Biochemist: What is the target, and where does the binder sit?

Structural biologist: It is 2-oxo-4-hydroxy-4-carboxy-5-ureidoimidazoline decarboxylase from Acidiphilium, possibly just one domain of it. The site is a helical surface mixing acidic and nonpolar side chains. Every structure and outcome here comes from a prediction model, and real binding may differ.

Biochemist: The target sequence is: MNAAQTEADALIDRLNRMNRADFIDTLADIYEHSPWVAEQAASLRPFETTEAMAATMQTIVHRASAETQMELLRAHPELGRGGNLTTHSNSEQRYAGFDRLTPDIAETLAALNRAYRAKFGFPFIVAVRGQKDSLAIIAQIERRLANDPDTEAATAIDEVGKIARFRLDRLSQPER

The starting 64-residue minibinder is: MESESESESDEEKLLKRLKKIIKVLLKAYGNSGEGRYFLRKIIRRYAKRFPDYNFSPLFEFVKN

Predicted structure:
Amino acid sequence: MNAAQTEADALIDRLNRMNRADFIDTLADIYEHSPWVAEQAASLRPFETTEAMAATMQTIVHRASAETQMELLRAHPELGRGGNLTTHSNSEQRYAGFDRLTPDIAETLAALNRAYRAKFGFPFIVAVRGQKDSLAIIAQIERRLANDPDTEAATAIDEVGKIARFRLDRLSQPER
Amino acid sequence: MESESESESDEEKLLKRLKKIIKVLLKAYGNSGEGRYFLRKIIRRYAKRFPDYNFSPLFEFVKN
């Protein structure tokens, strides 16, 4: 058993034994500003694995009303904008290099973000883990702007799930 | 010394992408005056960084 698996086993055991308030507090920001996902997951304990918990949380999101899903999407920060980001969002944007954009790239991203928000009603959402190039992310906005609104909302919900999974994986690491 | 890479430079990739981005944004803004203003602003930023590249075709494309 490797160290990563031992840390994941320890995390899920702790999460299953926490009181409800502590469980919700620990997981409140896994889905951006959406502690209701953690609130519902708390009622479905115990989980056998972190993977099972992550899948349950994403199912909770998929079964939520379209309005609740839209509120989840709208709660996310815009890529490439500074300001008061959650610790998770700030770390994610620094990894992708969004804190060091040249003026021309920054203006391009701002215009694409504006067009995306005007069309879909929520900010562009992409799981940035594994993305090292702002140009690759800009290309993704370009492609996704062509989607119809229902397709794009579903795509964005899937990206939210990937972000949530990255955040859960980071909780199992000993550096916290 | 070492031969130059045959792959497209980062600069060439960026400038090719700029053409696609301008087309997408113009469509998304519905050919509006506000949209054309933002597009000219973007092109001017790139022109500052790439002074040897001819941006006149892009400026003509977004001219109102």

How do they meet?

Structural biologist: The binder's first helix lies against the target's T108, A111, L112, E142 and L145, while its second faces P103, D104 and E107. Each round is compared with the parent sequence, the best design so far.

Biochemist: What does A28->V do in the binder's first helix?

Structural biologist: It is expected to reduce affinity. A28 only grazes the target's A115, and with valine the model finds no reliable binding arrangement. A branched side chain may not fit there.

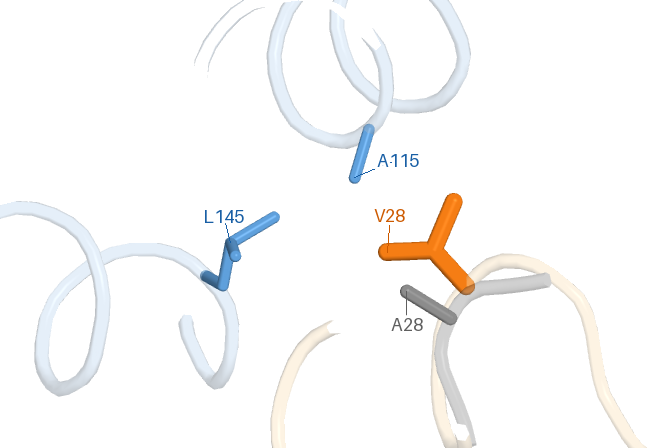
A28->V overlaid on the parent pose near A115 and L145, with the old side chain gray, the new orange and target residues blue. In every panel, a dashed line is a polar contact in that particular model; some don't hold up in repeat predictions, and the text doesn't count them.

Biochemist: And I42->K + Y46->I in the second helix?

Structural biologist: The pair is predicted to be severely damaging. I42 rests on the target's E107, while Y46 lies against D104 and hydrogen-bonds to T108. The variant cannot be placed confidently, and neither substitution can be singled out.

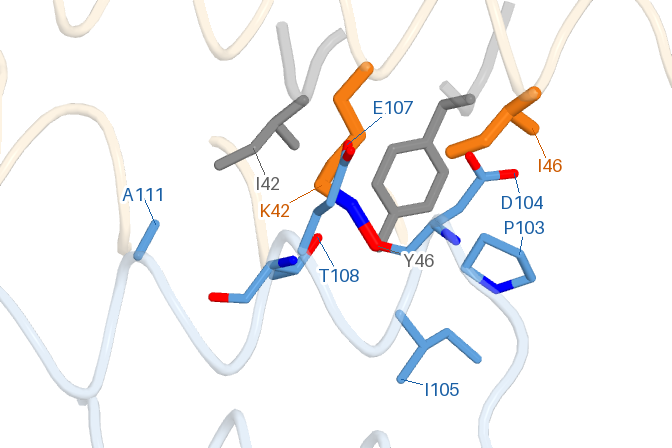
I42->K + Y46->I near target residues D104, E107 and T108.

Biochemist: What about F50->H, in the loop after that helix?

Structural biologist: By the score, it is far inferior. F50 just brushes the target's D104, and the histidine variant has no dependable pose. So faint a contact doesn't explain the loss.

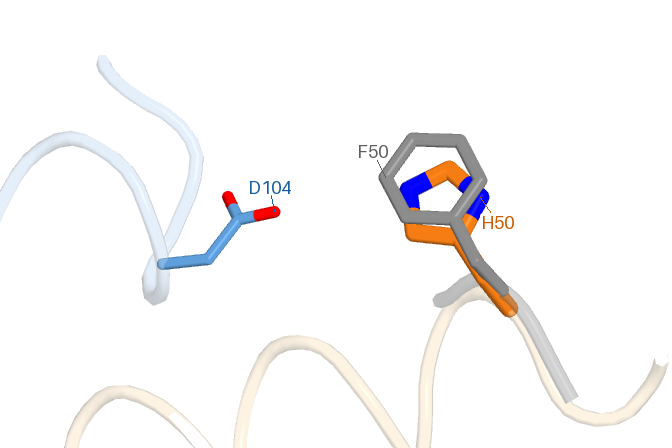
F50->H overlaid on the parent pose beside target D104.

Biochemist: How does K41->E fare?

Structural biologist: It is predicted to be damaging. K41 forms a salt bridge with the target's E107, and the variant's placement is uncertain. Glutamate presumably turns attraction into repulsion.

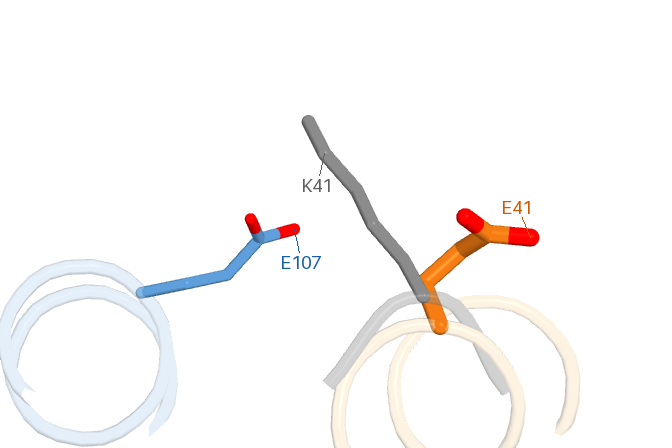
K41->E beside target E107.

Biochemist: And R45->S?

Structural biologist: This is expected to enhance affinity, and it enters the parent sequence. R45 spans the target's P103, D104 and E107, forming a salt bridge with the last. Serine instead sits against D104 and hydrogen-bonds to its backbone. K41 loses its salt bridge too, but the binder's L14 reaches I105 and Y29 bonds to the backbone of A115. The smaller residue may let the helices settle more favorably.

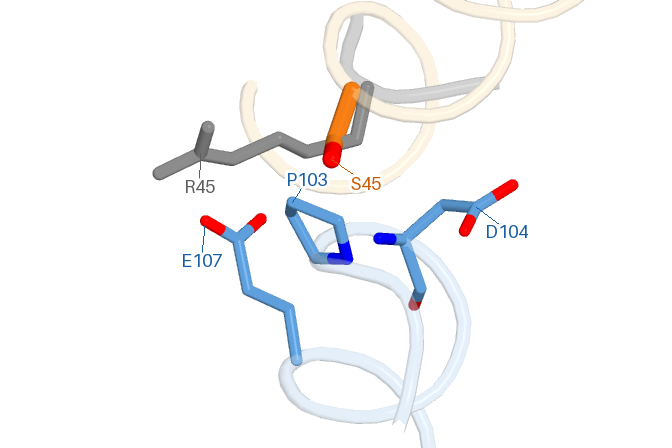
R45->S with target P103, D104 and E107.

Biochemist: What happens with Y46->R?

Structural biologist: On this parent, a large reduction in affinity is expected. Tyrosine's contacts with the target's D104 and T108 give way to no trustworthy pose. Arginine looks suited to the nearby acids, so charge alone doesn't account for this.

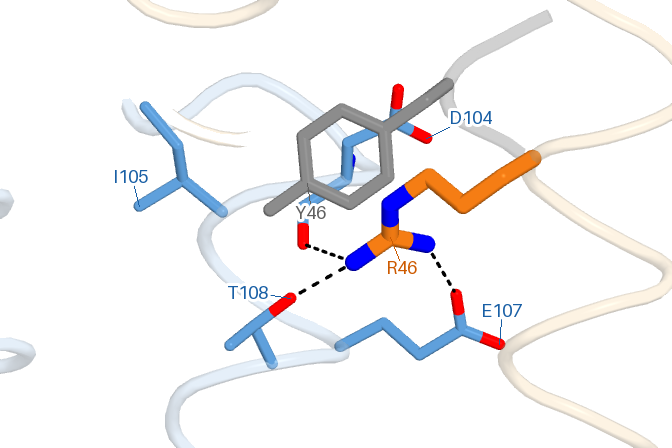
Y46->R among target D104, I105, E107 and T108.

Biochemist: And I42->V?

Structural biologist: It is predicted to be very damaging. I42 now only skims the target's E107, T108 and A111, yet removing one carbon leaves the complex uncertain. Those light contacts offer little explanation.

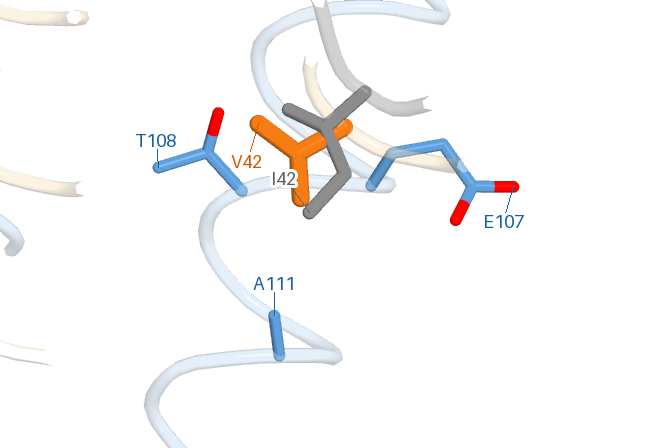
I42->V facing target E107, T108 and A111.

Biochemist: What does S45->N give?

Structural biologist: A design that is inferior by the score. Asparagine hydrogen-bonds to the target's E107 but gives up serine's hold on D104, and the binder's Y29 loses A115. As with arginine, the extra bulk may shift the binder.

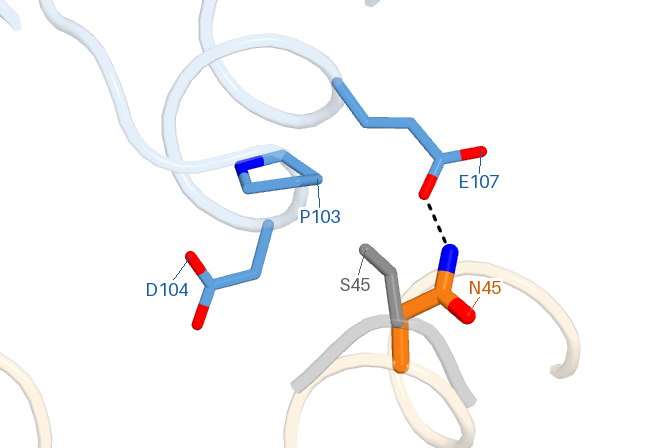
S45->N with target P103, D104 and E107.

Biochemist: What about F50->H on the current parent?

Structural biologist: Here it is predicted to be advantageous, and it is kept. Where phenylalanine hardly reaches the target's D104, histidine presses against it and forms a hydrogen bond. The binder's E11 gains T102 and D104, while R17 loses A139 and Y29 loses R114 and its bond to A115. Only R45->S separates this from the earlier attempt, so serine may permit a pose that histidine can use.

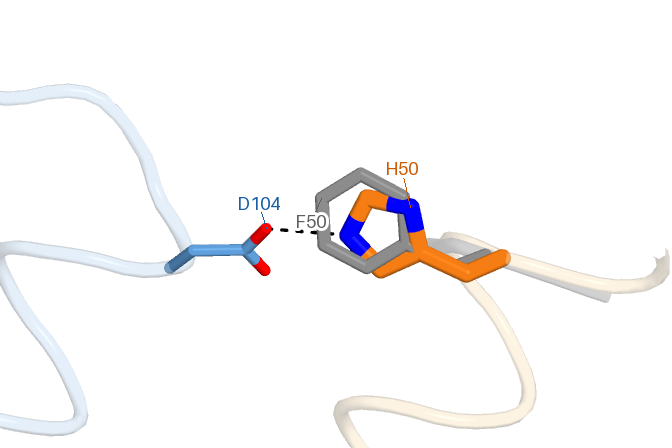
F50->H beside target D104, with the old binder overlaid on the new pose.

Biochemist: And I21->T, in the first helix?

Structural biologist: It is predicted to be tolerated, with essentially no change, so the parent stays. I21 lies against the target's T108, L112 and E142. Threonine keeps L112 and hydrogen-bonds to E142, which the binder's V24 now touches too. These gains may offset the lost packing.

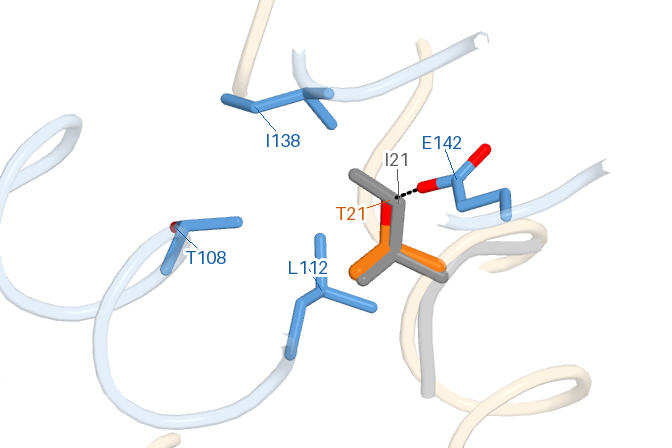
I21->T among target T108, L112, I138 and E142.

Biochemist: How about L25->D?

Structural biologist: Affinity is expected to fall sharply. L25 covers the target's A111 and L112, and the variant finds no convincing placement. Burying a carboxylate against that nonpolar patch is probably costly.

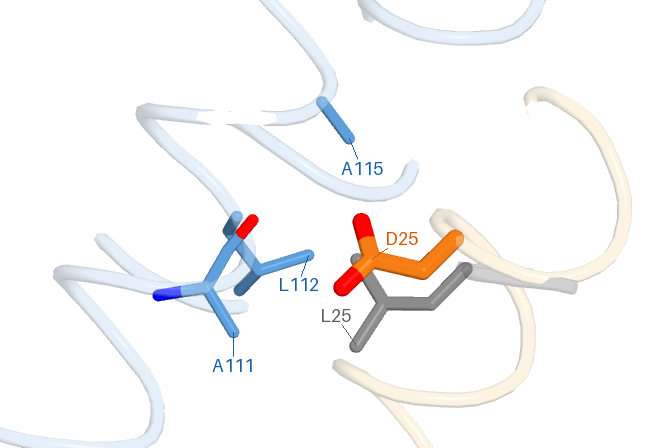
L25->D overlaid on the parent pose near target A111, L112 and A115.

Biochemist: And Y46->I alone?

Structural biologist: That is far inferior by the score, and its pose is unreliable. Y46 hydrogen-bonds to the target's T108 and the backbone of D104. Isoleucine's side chain is shorter and cannot form hydrogen bonds, which may be why.

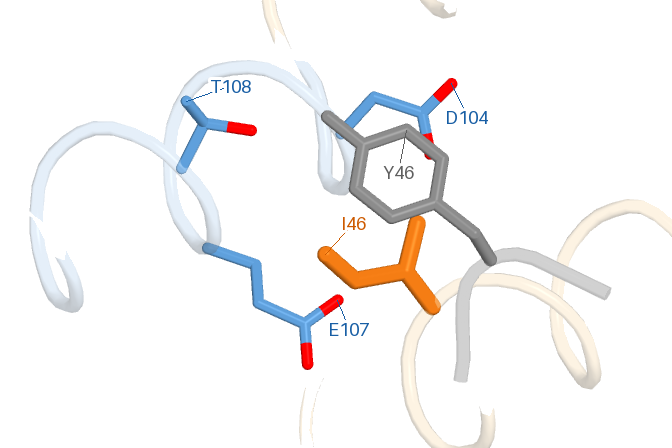
Y46->I overlaid on the parent pose near target D104, E107 and T108.

Biochemist: What does K20->R do?

Structural biologist: The prediction is that it is tolerated but neutral, and it isn't kept. Lysine grazes the target's E142, whereas arginine forms a salt bridge with it. An exposed ion pair may add little, since it competes with water.

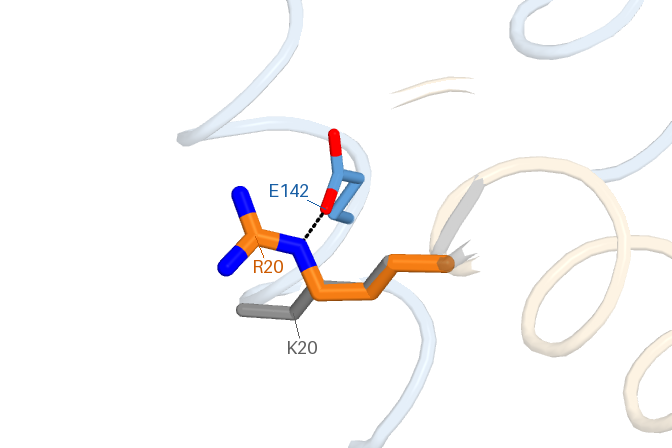
K20->R beside target E142.

Biochemist: And I21->V + L25->M?

Structural biologist: Together they are expected to reduce affinity greatly. The parent residues cover the target's T108, A111, L112 and E142, and the variant has no credible pose. Both replacements are nonpolar, so shape may matter, though either could be responsible.

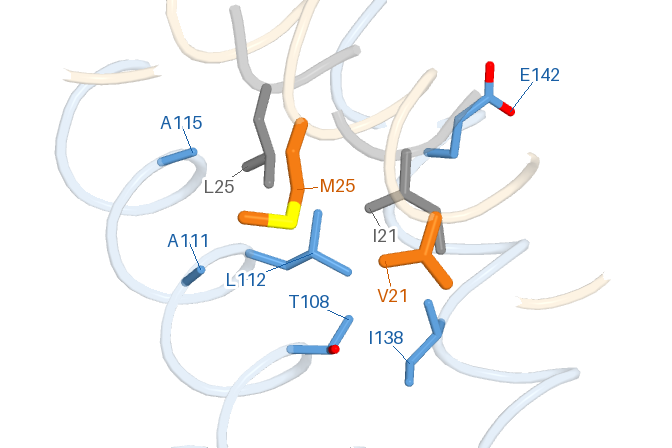
I21->V + L25->M near target T108, A111, L112 and E142.

Biochemist: What comes of H50->S?

Structural biologist: Heavy damage is predicted. H50 touches and hydrogen-bonds to the target's D104, and with serine the placement becomes doubtful. Serine may be too short to do the same.

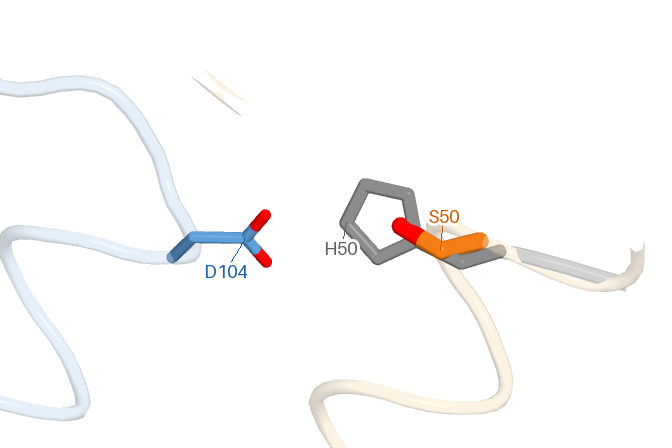
H50->S overlaid on the parent pose beside target D104.

Biochemist: And I42->W?

Structural biologist: The score marks it as far inferior. I42 rests against the target's E107 in this parent, and tryptophan yields no reliable complex. Since smaller valine also fares badly, the position may need a close fit.

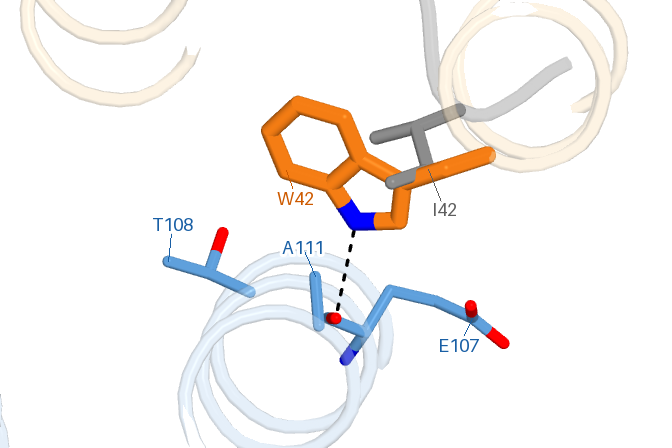
I42->W facing target E107, T108 and A111.

Biochemist: What about I21->T + Y46->R?

Structural biologist: The combination is expected to enhance affinity and becomes the parent sequence. T21 keeps isoleucine's contacts with the target's T108 and L112 and hydrogen-bonds to E142. R46 retains tyrosine's hydrogen bonds and adds salt bridges to D104 and E107. The binder's V24 gains E142, while E11 loses T102 and D104. I21->T alone is neutral on the same parent, so arginine seems to supply the gain here. Its earlier loss comes without H50 or T21, and it may need either or both.

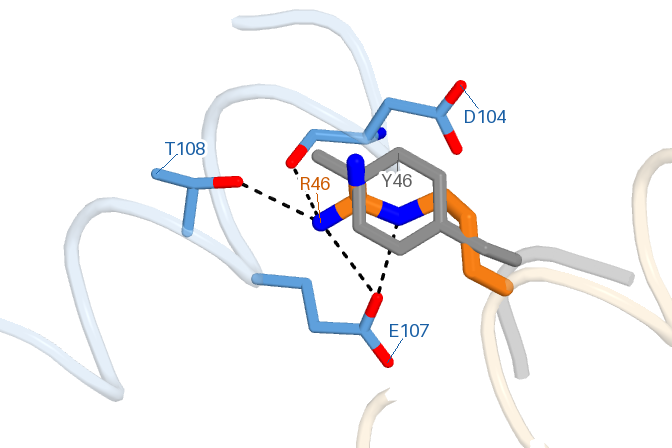
Y46->R with target D104, E107 and T108.

Biochemist: Which design is best overall?

Structural biologist: That last one, carrying I21->T + R45->S + Y46->R + F50->H. It is far superior to the start by the score, and its interface is confidently predicted.

Its sequence is: MESESESESDEEKLLKRLKKTIKVLLKAYGNSGEGRYFLRKIIRSRAKRHPDYNFSPLFEFVKN

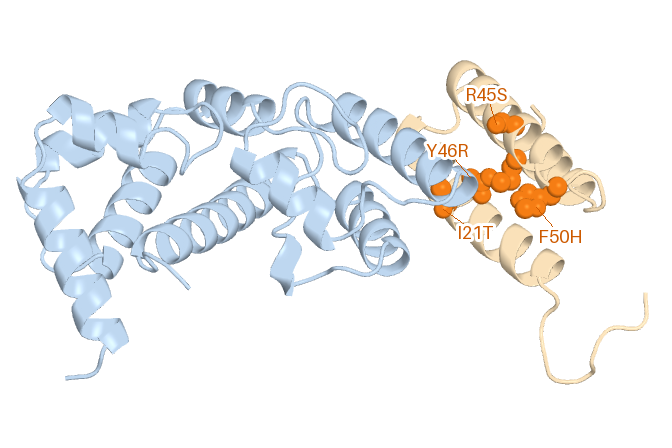
The final complex, target pale blue and binder pale orange, with side chains that differ from the start as orange spheres.

Biochemist: So what does this target want from a binder?

Structural biologist: The predictions favor a nonpolar middle with polar partners on both sides. In the middle, the binder's L25 covers the target's A111 and L112, supported by F38 and I42 on A111, Y29 on A115 and V24 on L145. On one side, R17 and T21 engage the target's E142, though isoleucine also serves at 21. On the other, the target's acidic D104 and E107 take the binder's R46 and R49, a hydrogen-bonding H50 and a small S45.

The predictions disfavor acids at binder positions 25 and 41, valine at 28, resizing I42, isoleucine at 46 and serine at 50. They do not reward every salt bridge, and they favor H50 and R46 only in the company of other substitutions.